# Mutating an antibody against an HTH iclR-type domain-containing protein

The target is an HTH iclR-type domain-containing protein from Halobacteria.

Target sequence: MTRSATTTPDVSLPTDLDSARAKLVFLYLAAADGATADDLRDDLAVTKGTVLSITGTLRERGYLERRDGRYELA

Starting antibody Fv, with heavy and light chains each numbered sequentially: VH: QVQLVQSGAEMKKPGASVKVSCKASGYTFTFHYMHWVRQAPGQGLEWMGWINTKSGDTNYAQKFQDWVTMTRDTSINTAYMELRLRSDDTAVYYCARSSLYVKNSGLKDWGQGTLVTVSS VL: DIQMTQSPSFLSASVGDRVTITCRASQGISNYLAWYQQKPGKAPKLLIYAASRLKRGVPSRFGGSGSGTEFTLTISSLQPEDFATYYCQQDYNGIYTFGPGTKVEIK

All structures and effects on binding described here are computed predictions, not experimental measurements.

## Heavy Y101E

Heavy Y101 lies in CDR-H3, and its contacts are unknown because the starting design cannot be placed reliably on the target. What does glutamate here do to affinity?

It lowers predicted affinity, so the starting design stays. This candidate cannot be placed either, leaving no contacts to explain the loss.

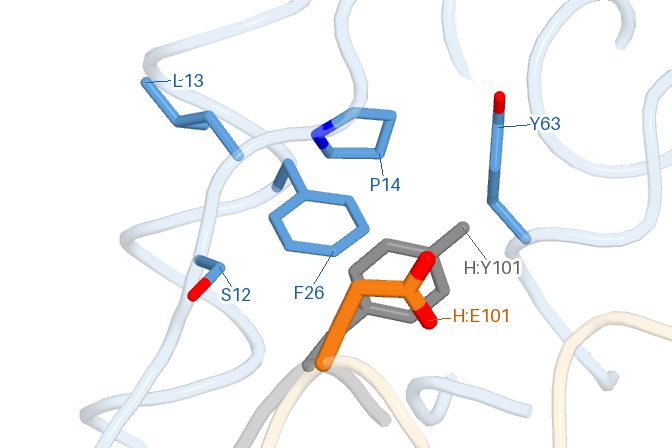
Heavy Y101E is shown with target S12, P14, F26 and Y63, with the old side chain gray, the new one orange and target residues blue. These views use one predicted model apiece and draw its polar contacts as dashes; the description keeps to bonds found in a majority of the models.

## Heavy F31N

Heavy F31, in CDR-H1, likewise has no known partners. If the binder carried asparagine here, would binding get stronger?

Yes, it is predicted to strengthen, and this candidate becomes the best design so far. A credible pose emerges, in which heavy N31 hydrogen-bonds to the backbone of target R61 and G62 and rests against Y63. A small amide probably suits the exposed backbone at this helix end better than a nonpolar ring.

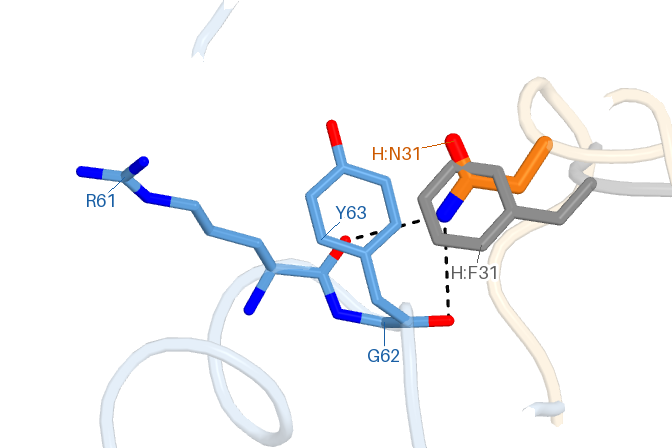
Heavy F31N is shown with target R61, G62 and Y63.

## Light R53F

Light R53, in CDR-L2, lies against target P9 and hydrogen-bonds to the backbone of A30 and A31. Would phenylalanine be preferred here?

No, the best design so far is predicted to bind better. The ring keeps the contact with target P9 but cannot donate hydrogen bonds, which likely accounts for the loss.

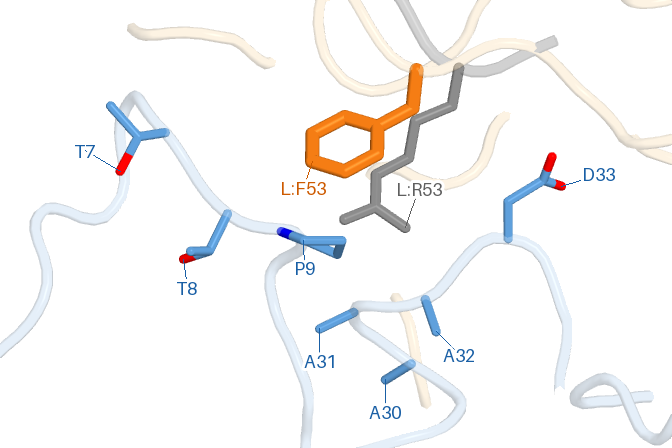
Light R53F is shown with target P9, A30 and A31.

## Heavy V102L

Heavy V102, in CDR-H3, only grazes target P9, D10, V11 and L73. Which way does affinity move with leucine?

Predicted affinity stays put, and valine is retained. Leucine settles against target P9, but that contact apparently adds little.

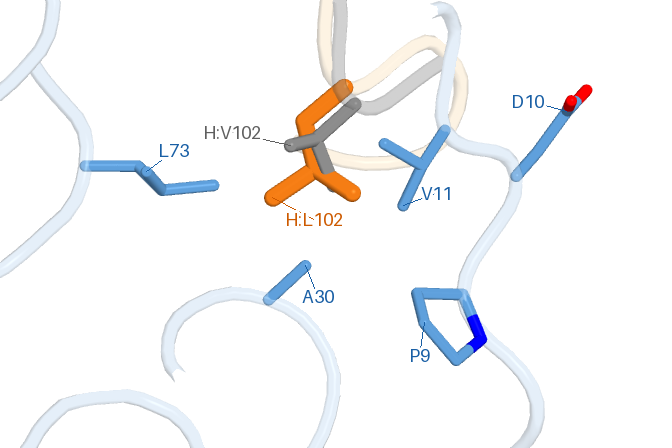
Heavy V102L is shown with target P9, D10, V11 and L73.

## Heavy Y101R

In the best design so far, heavy Y101 makes a backbone-to-backbone hydrogen bond with target S12 and nestles against P14, F26 and Y63. What does arginine do to affinity?

It lowers the computed affinity, and the candidate is dropped. The pose becomes uncertain, but a flexible, charged side chain plausibly fits this largely nonpolar patch less well than a ring.

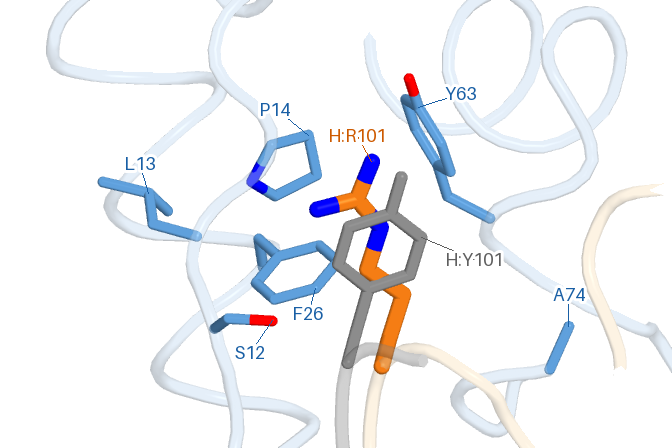
Heavy Y101R is shown with target S12, P14, F26 and Y63.

## Heavy N104L

Heavy N104, in CDR-H3, touches target P9 and D10 and hydrogen-bonds to the D10 backbone. Would leucine strengthen binding?

No, binding is predicted to weaken, so asparagine stays. No dependable pose remains. Leucine is similar in size but has no polar group, suggesting that the amide's hydrogen bond matters.

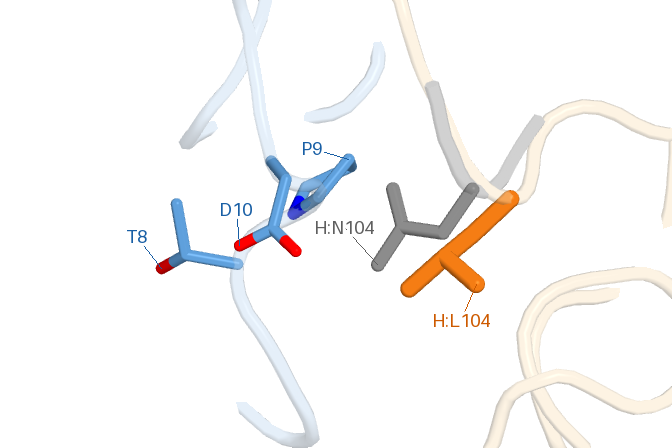
Heavy N104L is shown with target T8, P9 and D10.

## Light R53Y

Light R53 bridges target P9 and the backbone of A30 and A31. Would a candidate with tyrosine be preferred over the best design so far?

No, arginine gives better modelled binding. Tyrosine still meets target P9 and finds a hydrogen bond to the T7 backbone, but loses those to A30 and A31. Both aromatic replacements give up these bonds to the helix, which points to them as arginine's main contribution.

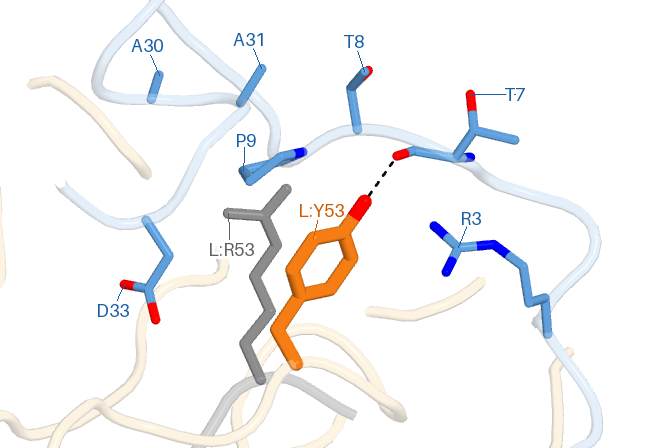
Light R53Y is shown with target T7, P9, A30 and A31.

## Light N31V

Light N31, in CDR-L1, touches target T6 and hydrogen-bonds to the backbone of T6 and T8. In which direction does valine move affinity?

In neither, by prediction, so the mutation is left behind. Valine trades those interactions for contact with target T7. Either the new packing compensates, or the bonds are worth little.

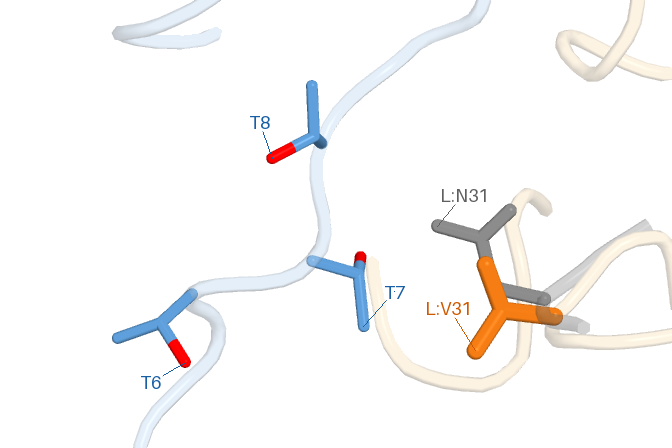
Light N31V is shown with target T6, T7 and T8.

## Heavy T28N

Heavy T28, in CDR-H1, just brushes target R61 and G62. What does asparagine do to affinity?

It lowers predicted affinity, and threonine stays. Asparagine hydrogen-bonds to the backbone of target R61 and leans on G62, so the contacts do not explain the decline.

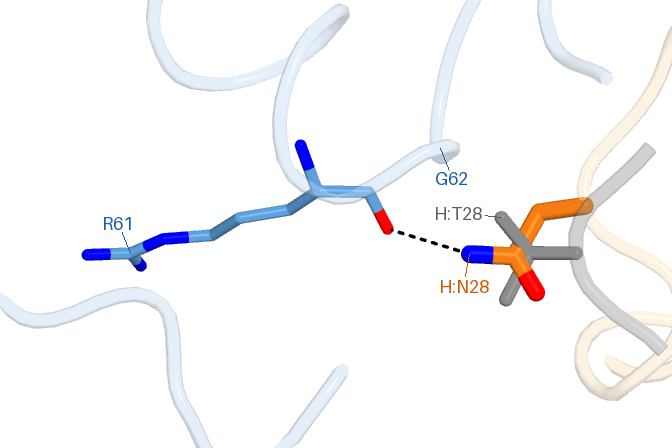
Heavy T28N is shown with target R61 and G62.

## Heavy Y101G

Heavy Y101 sits against target P14, F26 and Y63 while its backbone pairs with S12. If the binder carried glycine here, would it bind more strongly?

No, predicted binding is far weaker, and tyrosine is kept. The candidate has no reliable pose. Removing the side chain probably leaves the patch uncovered and may also loosen CDR-H3.

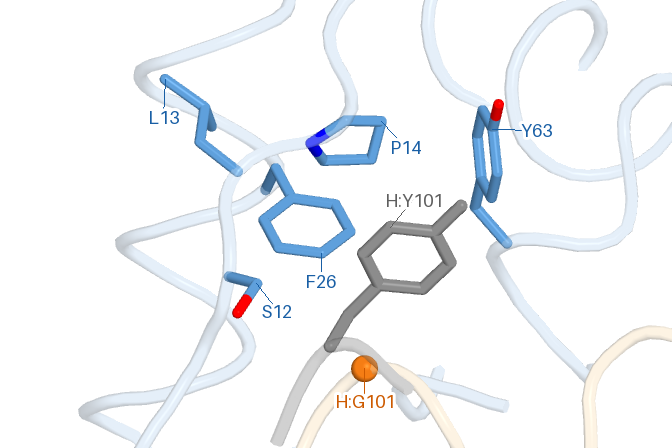
Heavy Y101G is shown with target S12, P14, F26 and Y63.

## Heavy K103V

Heavy K103, in CDR-H3, lies against target D10, and their backbones share a hydrogen bond. Would valine be preferred for engaging the target?

No, neither is predicted to bind better, so lysine remains. Valine preserves both interactions, and heavy Y101 gains contact with target S12. This position seems to work through its backbone, with little need for positive charge.

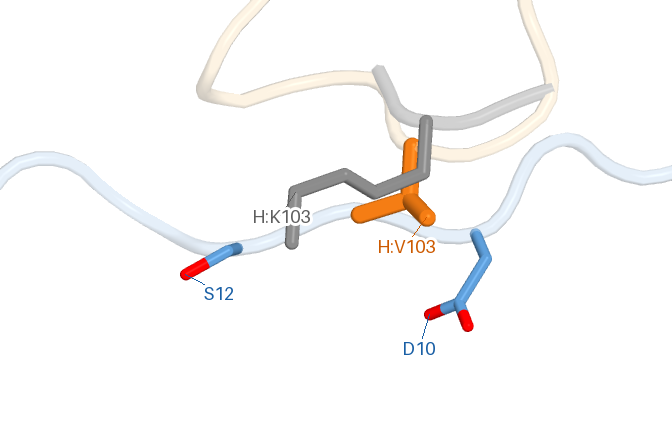
Heavy K103V is shown with target D10 and S12.

## Heavy H32Y

Heavy H32, in CDR-H1, scarcely reaches A74, the target's last residue. Which way does affinity go with tyrosine?

Computed affinity holds steady, and the mutation is not adopted. Tyrosine hydrogen-bonds to the backbone of target A74, but this may only repay the cost of taking polar groups out of water.

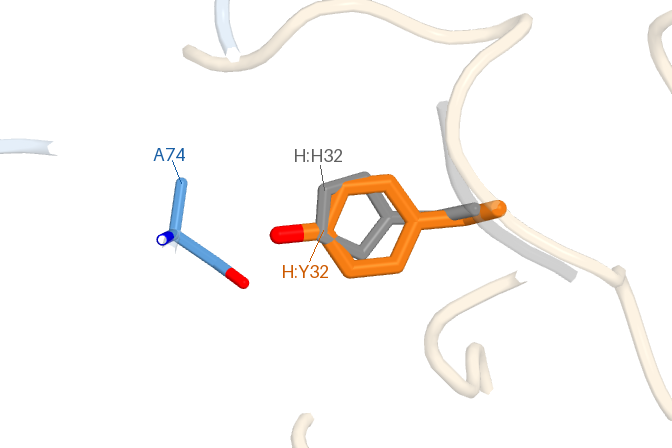
Heavy H32Y is shown with target A74.

## Light A50T

Light A50, in CDR-L2, makes no consistent contact with the target. What does threonine do to affinity?

It raises predicted affinity, making heavy F31N + light A50T the best design so far. Threonine rests against target T7, probably spanning a gap that alanine is too short to fill.

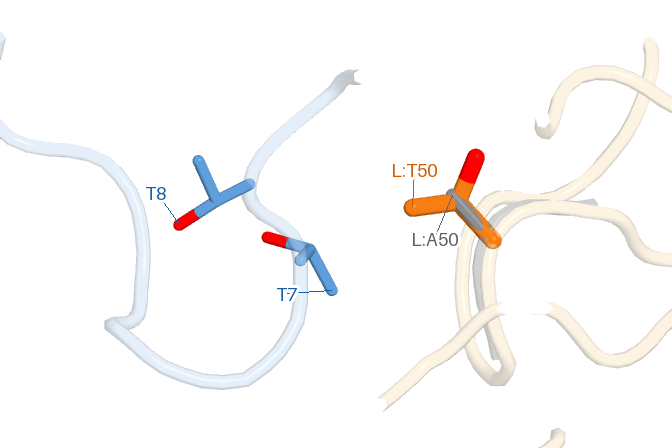
Light A50T is shown with target T7 and T8.

## Light N31F

Light N31 still touches target T6 and bonds to the backbone of T6 and T8. Would phenylalanine make binding stronger?

No, modelled binding weakens, so asparagine stays. Like valine, the ring contacts target T7. Elsewhere, heavy Y101 gains contact with target S12 and heavy V102 with target P9 and L73, but heavy N104 loses its hold on target P9 and D10, hydrogen bond included. Since valine is tolerated, albeit before light A50T, the likely problem is that the bulkier ring shifts the interface.

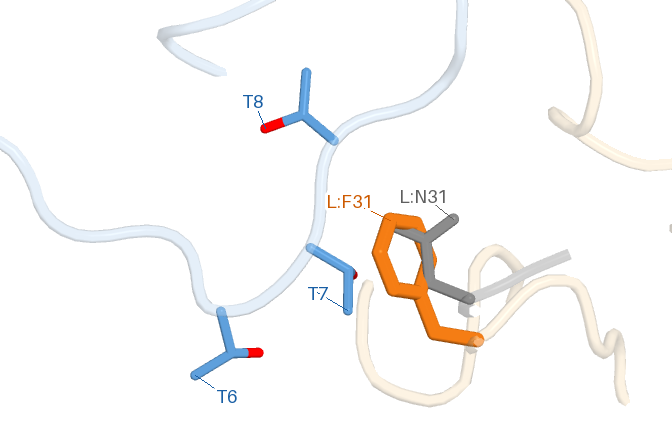
Light N31F is shown with target T6, T7 and T8.

## Heavy H32F

Heavy H32 still makes only glancing contact with target A74. Would a candidate with phenylalanine be preferred?

Yes, it is predicted to bind better, and the mutation joins the best design so far. The ring sits against target A74. Tyrosine brings no gain here, so a purely nonpolar ring may suit this alanine better, although that comparison predates light A50T.

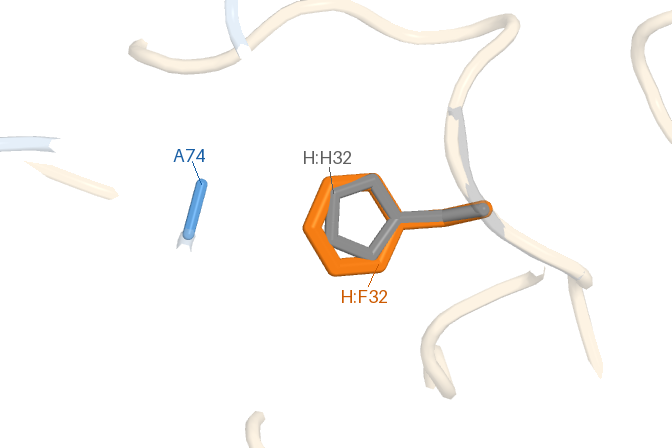
Heavy H32F is shown with target A74.

## Heavy Y101D

Heavy Y101 retains its backbone bond to target S12 and its packing with P14, F26 and Y63. Where does affinity move with aspartate?

Sharply downward in the prediction, and the candidate is discarded. Its pose is uncertain, but a short, charged side chain is probably costly to bury against these rings.

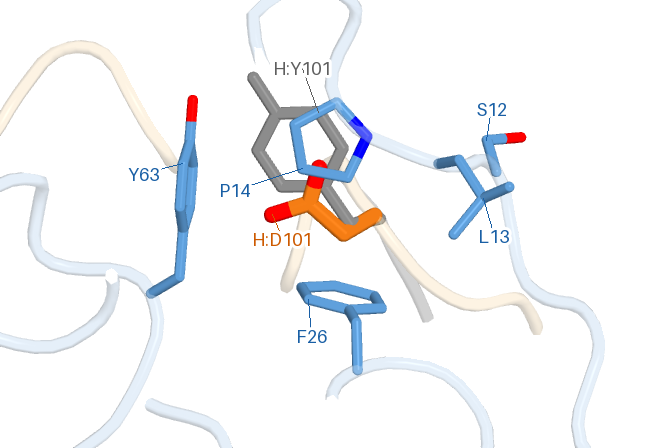
Heavy Y101D, laid onto the earlier design's pose, is shown with target S12, P14, F26 and Y63.

## Heavy Y101N

Asparagine now replaces heavy Y101, the partner of target S12, P14, F26 and Y63. What does this do to affinity?

It greatly lowers predicted affinity, so tyrosine stays. Asparagine keeps the backbone pairing with target S12, adds a side-chain bond to that backbone, and touches S12, P14 and F26, but not Y63. Heavy T28 gains a bond to the target R61 backbone, while heavy N31 loses its bond to target G62. Because a neutral residue also fares poorly, the missing aromatic ring is the likeliest common cause at this position.

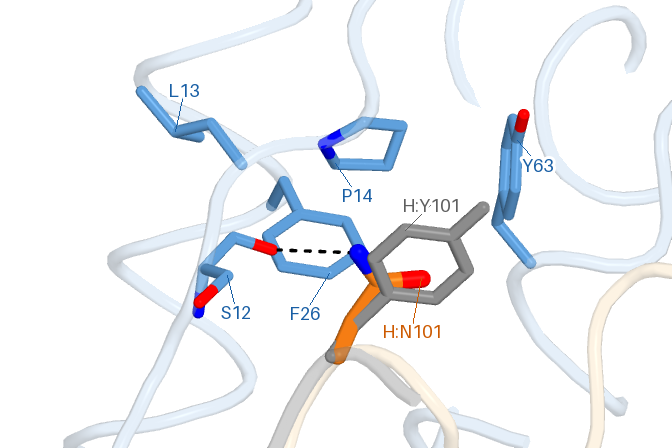
Heavy Y101N is shown with target S12, P14, F26 and Y63.

## Heavy F31N + heavy H32F + light A50T

These mutations give the best design overall. It is predicted to bind far better than the start, with moderate confidence in the modelled interface.

Final sequence: VH: QVQLVQSGAEMKKPGASVKVSCKASGYTFTNFYMHWVRQAPGQGLEWMGWINTKSGDTNYAQKFQDWVTMTRDTSINTAYMELRLRSDDTAVYYCARSSLYVKNSGLKDWGQGTLVTVSS VL: DIQMTQSPSFLSASVGDRVTITCRASQGISNYLAWYQQKPGKAPKLLIYTASRLKRGVPSRFGGSGSGTEFTLTISSLQPEDFATYYCQQDYNGIYTFGPGTKVEIK

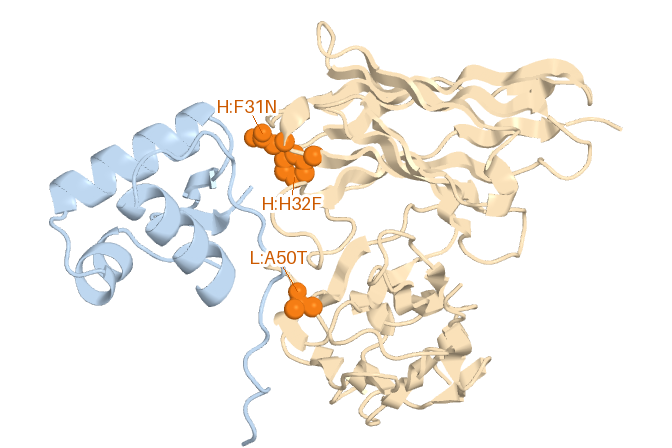
The whole final complex shows the target in pale blue and the binder in pale orange, with the mutated side chains as orange spheres.

The predictions favor tyrosine at heavy 101, covering target P14, F26 and Y63. Nearby, they favor asparagine at heavy 31 for the backbone of target R61 and G62, and phenylalanine at heavy 32 against target A74.

Along the target's N-terminal loop, backbone hydrogen bonds are prominent. Heavy 101 and 103 pair with target S12 and D10, and asparagine is preferred at heavy 104, where it bonds to target T8 and D10. Threonine is favored at light 50 against target T7, and arginine at light 53, linking that loop to the helix at target A30 and A31. Light Y32, Y49 and R56 and heavy K108 add polar contacts with target D10, D33, E72 and A74, respectively, but remain untested; light R56 also lies near the like charges of target R67 and R70.

Leucine at heavy 102 and valine at heavy 103 or light 31 make little computed difference. The predictions argue against charged or small residues at heavy 101, aromatic rings at light 53, leucine at heavy 104, a bulky ring at light 31 and asparagine at heavy 28, even where such mutations bring new contacts.